User: The site on this EfeO-type cupredoxin-like domain-containing protein is mostly strand, with greasy side chains lying among charged residues and polar backbone groups. How does a 68-residue minibinder cover such a surface and make up for the water it displaces?

Target: MSMRRFWLALALVVGVSTSGTAGEVTLTVVNVVTPQDVKIWEPTSLFAKKGDSVMLKLINRHQDEHGYEVAAFGVKEVVEGGKSKDVKFTADKAGIFPIKCHLHPAHVVGQLVVLE

Starting binder: QTLRERDIEEIEKALNKAIETLRAGEFSEGTINTFRMNFELGLEYLEKNGQKKLFRKFSKAYKELFEN

Structure prediction before any mutation:
């Protein structure tokens, strides 16, 4: 039973934080294997506002290493099986930018959506 | 220049995928929070760009997924 989901439903406070500064935002993604044996970083799309300082937490729950590349912002990481990595970047331009696994080109790609 | 048909389509696709993914799986608190933040920003964009039908659709989904 997740009492934390109950508190997340009260995260109307998240709306309050949008009135704050161009803040540090934490985005957490996890590499999983789907029932169709597709290795995928979830969420496949990430959203940020222009000017956000992003802390990107990459959690690899798979046994193999996987890549995470957001070339538009100089992010290119390899995360070993069962390990995690934290990466910082600034979302300093608006647009929709590819996210790739540069180690395994057949893996599902995603996108970073940076809003004005 | 603030609204592009392609951008709206990509946001809709991303939010639909997020709904499907969240309904099909279990994730850590940090990952769920990332999905929630993505949804909130997508909703804000849709509202600001006059996408009333999509905004209402995804607002309903948001409540079902994140407000209990």

Advisor: All structures and binding effects here are computed predictions, not laboratory measurements. The binder starts out leaning mainly on helix 2. Its T34 and N38 hydrogen-bond to the target's backbone, L41 and Y45 meet nonpolar side chains, and E44 pairs with target K49. From helix 1, I11 and A14 rest against target F47.

User: For the first step, classify the predicted effect of Y45W on binding as increased, decreased or unchanged.

Advisor: Decreased, by a large margin. Binder Y45 in helix 2 lies against target L115, but with tryptophan the binder cannot be placed reliably. The larger ring may not fit, though there is no trustworthy structure to confirm it. The starting design remains the incumbent, the best so far and the basis for the next mutation.

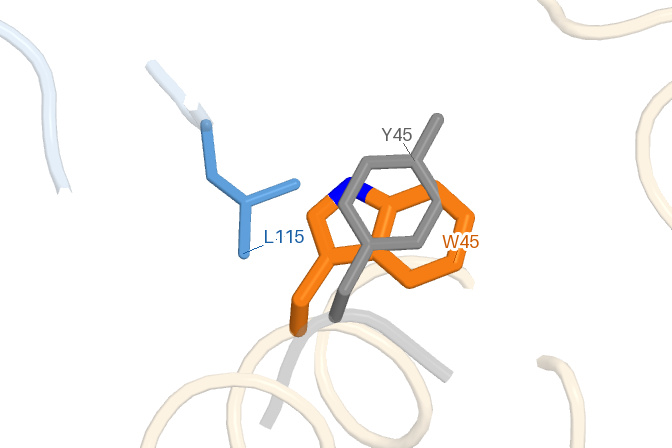
Y45W is laid onto the earlier pose near target L115, with the old side chain gray, the new one orange and the target's residues blue. The close-ups each come from a single predicted structure, whose polar contacts are dashed; the text follows the consensus of the predictions, so the two can differ.

User: Give me a call on M37Y: keep, cut or indifferent?

Advisor: Keep; predicted binding improves. The methionine in helix 2 only grazes target V25, T26 and L27. Tyrosine settles against V25 and L27 and hydrogen-bonds to target D52. It probably suits this spot because its ring covers nonpolar surface while its hydroxyl reaches a polar partner. M37Y joins the incumbent.

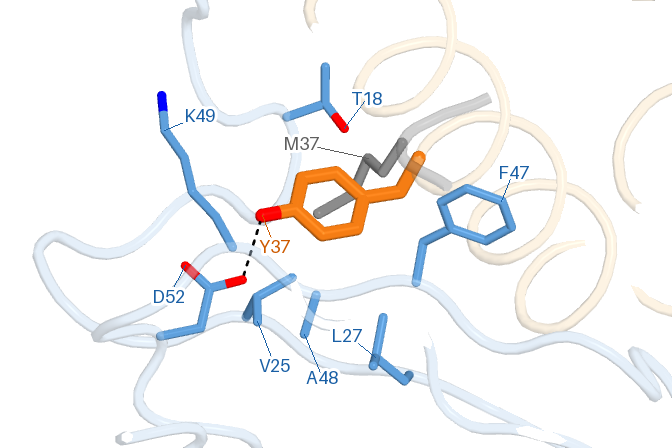
M37Y is shown with target V25, L27, D52 and their neighbours.

User: Is N38F predicted to improve on the incumbent?

Advisor: No, it is a large setback. Binder N38 hydrogen-bonds to the backbone of target S45 and F47 and lies against L46 and F47. Phenylalanine touches target P43, S45 and F47 but cannot make those bonds. Covering backbone groups without giving them a partner is a likely cost. The incumbent stands.

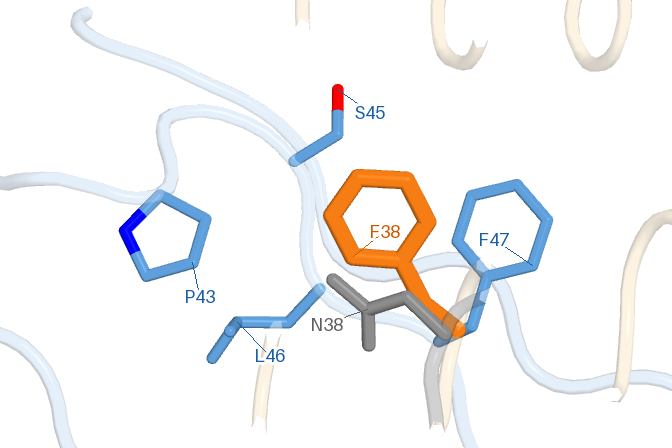
N38F is shown beside target P43, S45, L46 and F47.

User: Is modelled binding increased, decreased or unchanged with T34F?

Advisor: Sharply decreased, so T34 stays. This helix 2 threonine nestles against target L27 and P43 and hydrogen-bonds to the backbone of T28. The variant has no dependable bound arrangement. Phenylalanine removes the hydroxyl and adds considerable bulk, and either could be responsible.

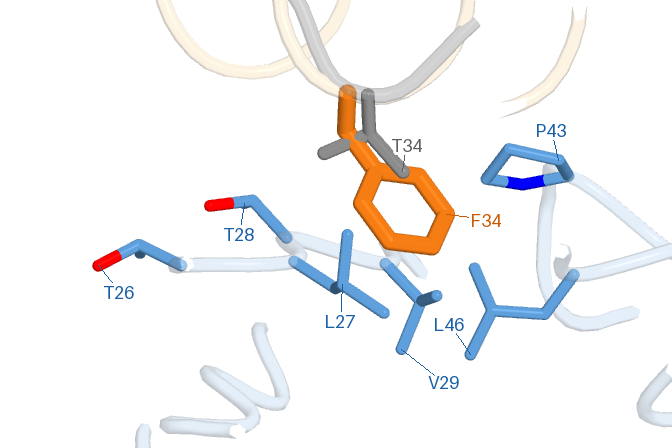
T34F is laid onto the earlier pose among target residues including L27, T28 and P43.

User: Keep, cut or indifferent on E44F?

Advisor: Cut; predicted binding is far worse. Binder E44 in helix 2 forms a salt bridge with target K49, whereas phenylalanine finds no lasting partner. Binder L41 also loses its contact with K49. Binder K48 no longer sits near that like charge, but any relief seems too small to offset the losses.

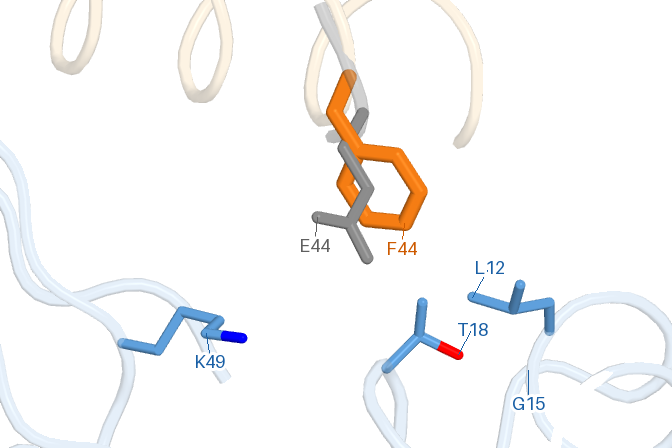
E44F is shown with target L12, G15, T18 and K49.

User: Would N38Q be expected to beat the incumbent?

Advisor: Yes, by a wide margin, and it is carried forward with M37Y. Glutamine retains the hydrogen bond to the backbone of target S45 and the packing against F47, while giving up the F47 backbone bond and the L46 contact. Taken with N38F, this suggests that the position needs an amide able to reach the backbone. The extra methylene may allow a more comfortable geometry, but the contacts alone do not explain so large a gain.

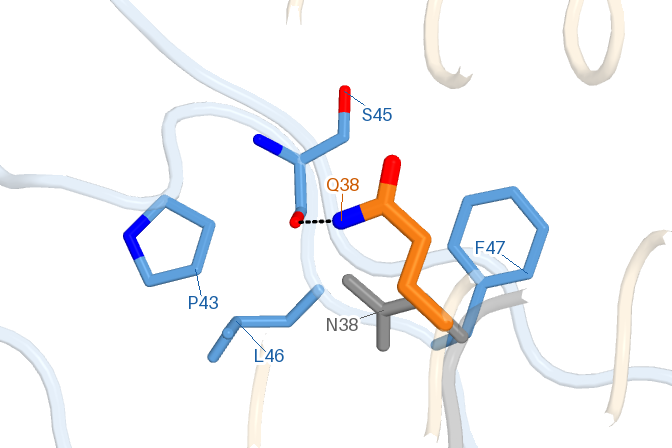
N38Q is shown beside target P43, S45, L46 and F47.

User: Classify the computed effect of D7I on binding.

Advisor: Increased. The aspartate in helix 1 hardly reaches target I96, while isoleucine lies against both I96 and L115. The binder shifts, and its L3 also meets target I96. A branched hydrocarbon plausibly suits this nonpolar patch better than a carboxylate, which is costly to take out of water. The incumbent now carries D7I too.

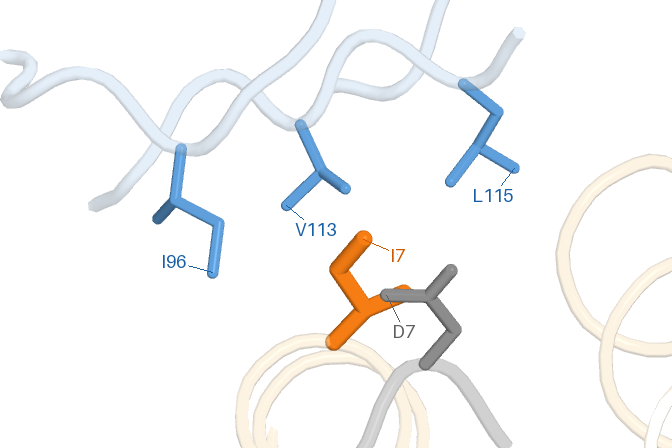
D7I is shown with target I96, V113 and L115.

User: What is the call on E40R?

Advisor: Indifferent; predicted binding is flat. Neither glutamate nor arginine at this helix 2 position holds a steady contact with the target, which may be why reversing the charge matters little. Binder E10 picks up target V113 without evident benefit. The incumbent keeps E40.

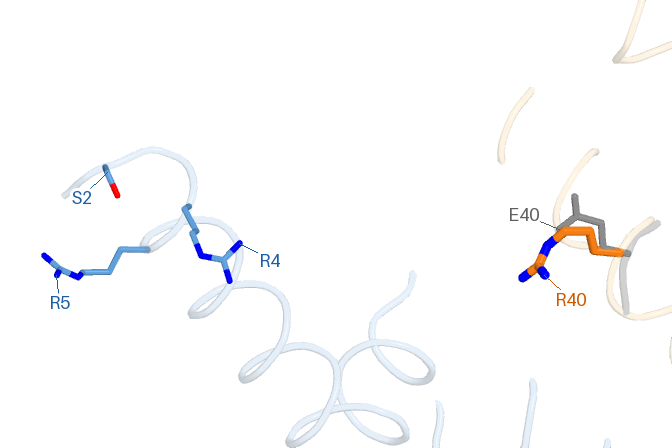
E40R is shown with target S2, R4 and R5.

User: Is F27L a predicted improvement?

Advisor: No, roughly equal, so it is not adopted. Binder F27, in a loop, rests on target V30 and E42, and leucine merely brushes E42. Meanwhile binder I7 and E10 gain contact with target V113, and E10 leaves target I96. Those changes may balance out, or the ring may contribute little.

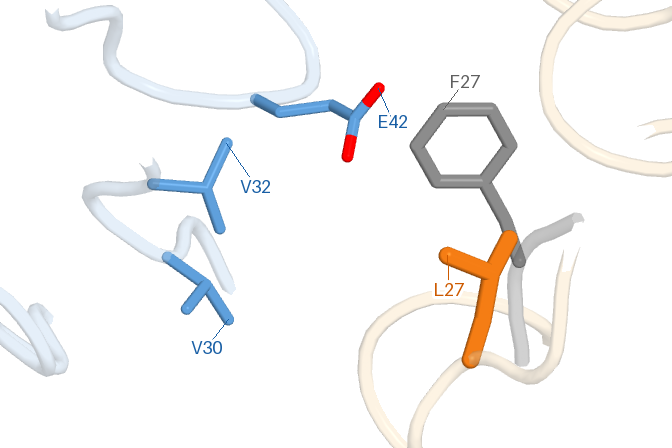
The binder's F27L is shown with target V30, V32 and E42.

User: Does E67I leave expected binding increased, decreased or unchanged?

Advisor: Unchanged. Binder E67, in the loop at the chain's end, has no regular partner, and isoleucine only skims target V13. Binder E44 gains contact with target W7, and binder Y62 with target L10. These contacts lie in the target's N-terminal stretch, outside the main site, and appear to add little. The incumbent stays.

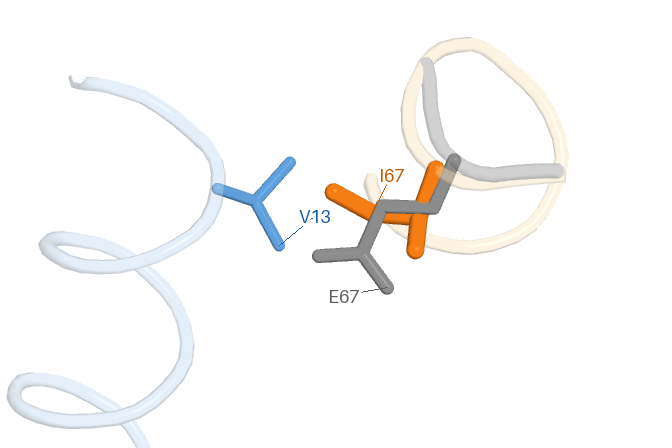
E67I is shown near target V13, with the old binder laid onto the new pose.

User: Give me a call on G30E.

Advisor: Indifferent; modelled binding holds level, and G30 remains. The glycine in helix 2 scarcely meets target T28. Glutamate leans on T28 and forms a salt bridge with target K57 as the binder shifts. The new contacts do not explain the flat result, although an exposed salt bridge often barely repays the loss of hydration.

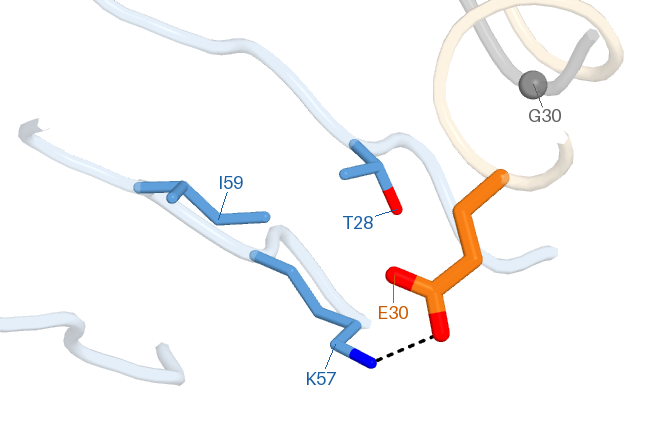
G30E is shown with target T28, K57 and I59.

User: Is E40K predicted to do better than the incumbent?

Advisor: No, about the same. Like glutamate and arginine, lysine finds no persistent partner on the target. Binder position 40 seems to tolerate either charge, and the mutation is left out.

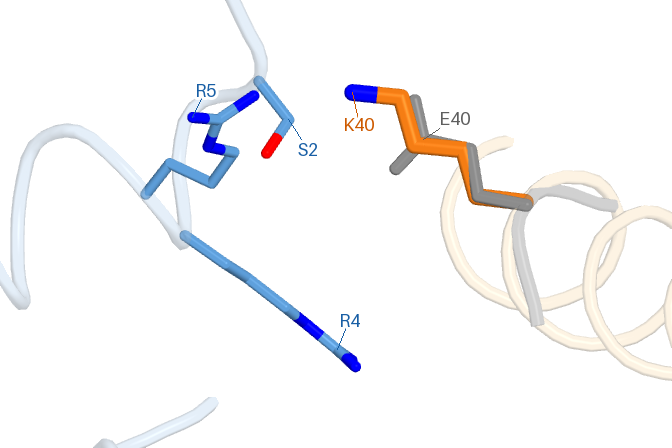
E40K is shown with target S2, R4 and R5.

User: How would you classify the predicted effect of R36V on binding?

Advisor: Unchanged. Binder R36 in helix 2 touches target L8 in the starting design but has no stable contact in the incumbent. Valine just grazes target R5, and the pose moves. Little seems to be lost or gained, so R36 stays.

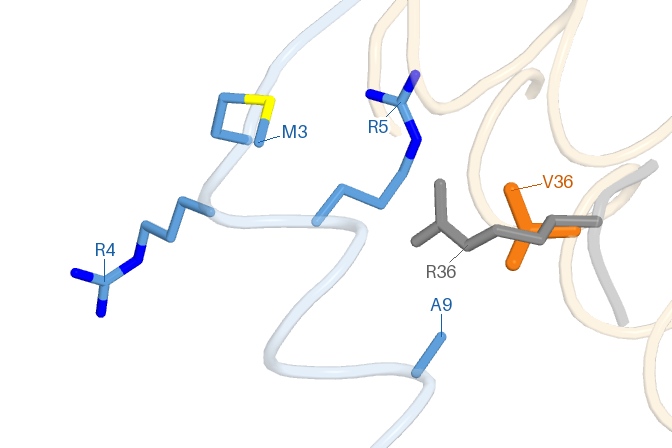
R36V is shown with target M3, R4, R5 and A9.

User: Keep, cut or indifferent on E67L?

Advisor: Indifferent; computed binding is flat. Unlike the unengaged glutamate, leucine lies against target V13. The binder repositions, and its L43 meets target F6. As with isoleucine, nonpolar contact with the N-terminal stretch brings no clear reward, and the incumbent holds.

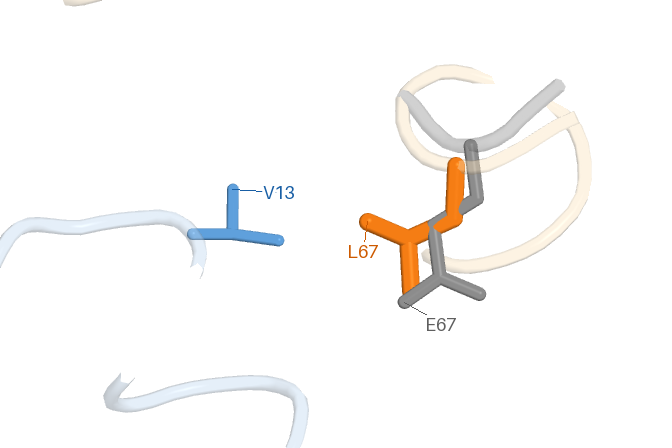
E67L is shown near target V13, with the old binder laid onto the new pose.

User: Is E67P expected to be an improvement?

Advisor: No, roughly equal. The pose shifts, but proline engages the target no more steadily than glutamate. Its backbone restriction probably matters little so near the binder's end. E67 is retained.

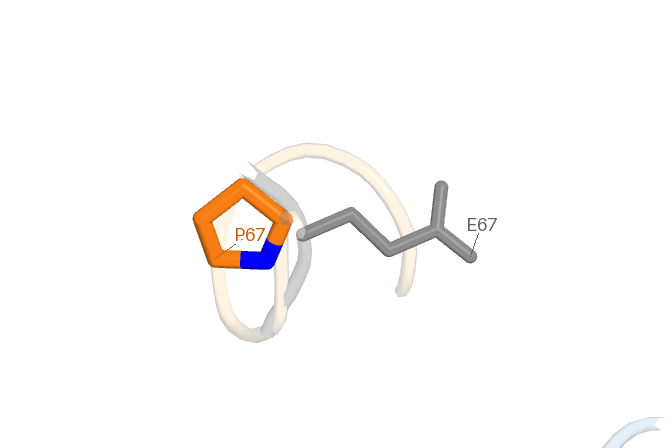
E67P is shown with the old binder laid onto the new pose and no target residue close enough to draw.

User: Classify R36L: is predicted binding increased, decreased or unchanged?

Advisor: Unchanged. Leucine rests against target L12, where the incumbent's arginine has no firm contact. That is the N-terminal stretch again, and the result agrees with R36V in suggesting that binder position 36 contributes little. The mutation is not carried forward.

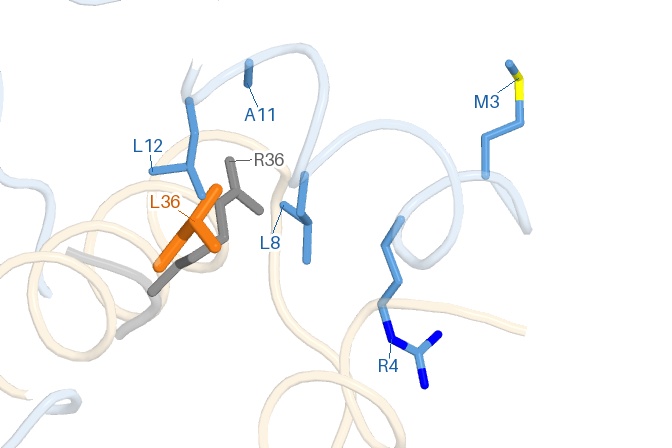
R36L is shown with target M3, R4, L8, A11 and L12.

User: Which design is best overall?

Advisor: The one with D7I, M37Y and N38Q. It is predicted to bind far better than the start, and its interface is modelled with confidence.

Final binder: QTLRERIIEEIEKALNKAIETLRAGEFSEGTINTFRYQFELGLEYLEKNGQKKLFRKFSKAYKELFEN

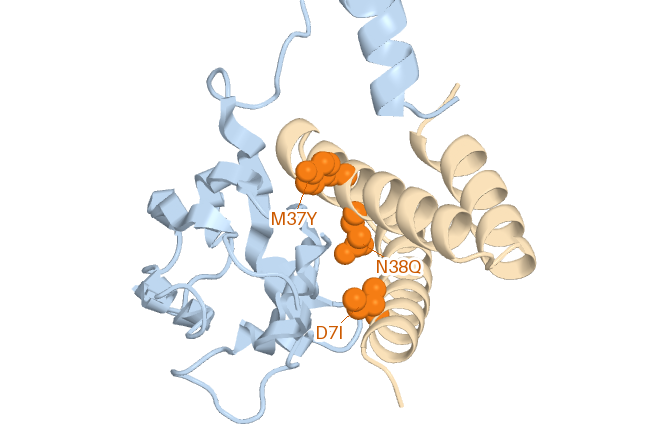
The whole final complex is shown with the target pale blue, the binder pale orange and the side chains of D7I, M37Y and N38Q as orange spheres.

User: What does this target want from a binder?

Advisor: The predictions favor nonpolar cover for the strands, together with well-placed polar groups. On helix 1, that means a hydrophobic residue such as I7 against target I96 and L115, with binder I11 and A14 over target F47. On helix 2, they favor Y37, with its ring on target V25 and L27 and a hydrogen bond to D52, and Q38, whose amide reaches the backbone of target S45. They also support retaining the binder's small, hydroxyl-bearing T34 by target T28, its acidic E44 opposite target K49, and its Y45 on target L115. Binder F35 and L41 add packing, though no mutation tests them.

The substitutions to avoid are phenylalanine at binder positions 34, 38 and 44, where it displaces a polar interaction, and tryptophan at 45. The changes tried at 27, 30, 36, 40 and 67 make little predicted difference, even when they add contacts. The predictions favor matching the chemistry of the main site over reaching for the target's N-terminal stretch.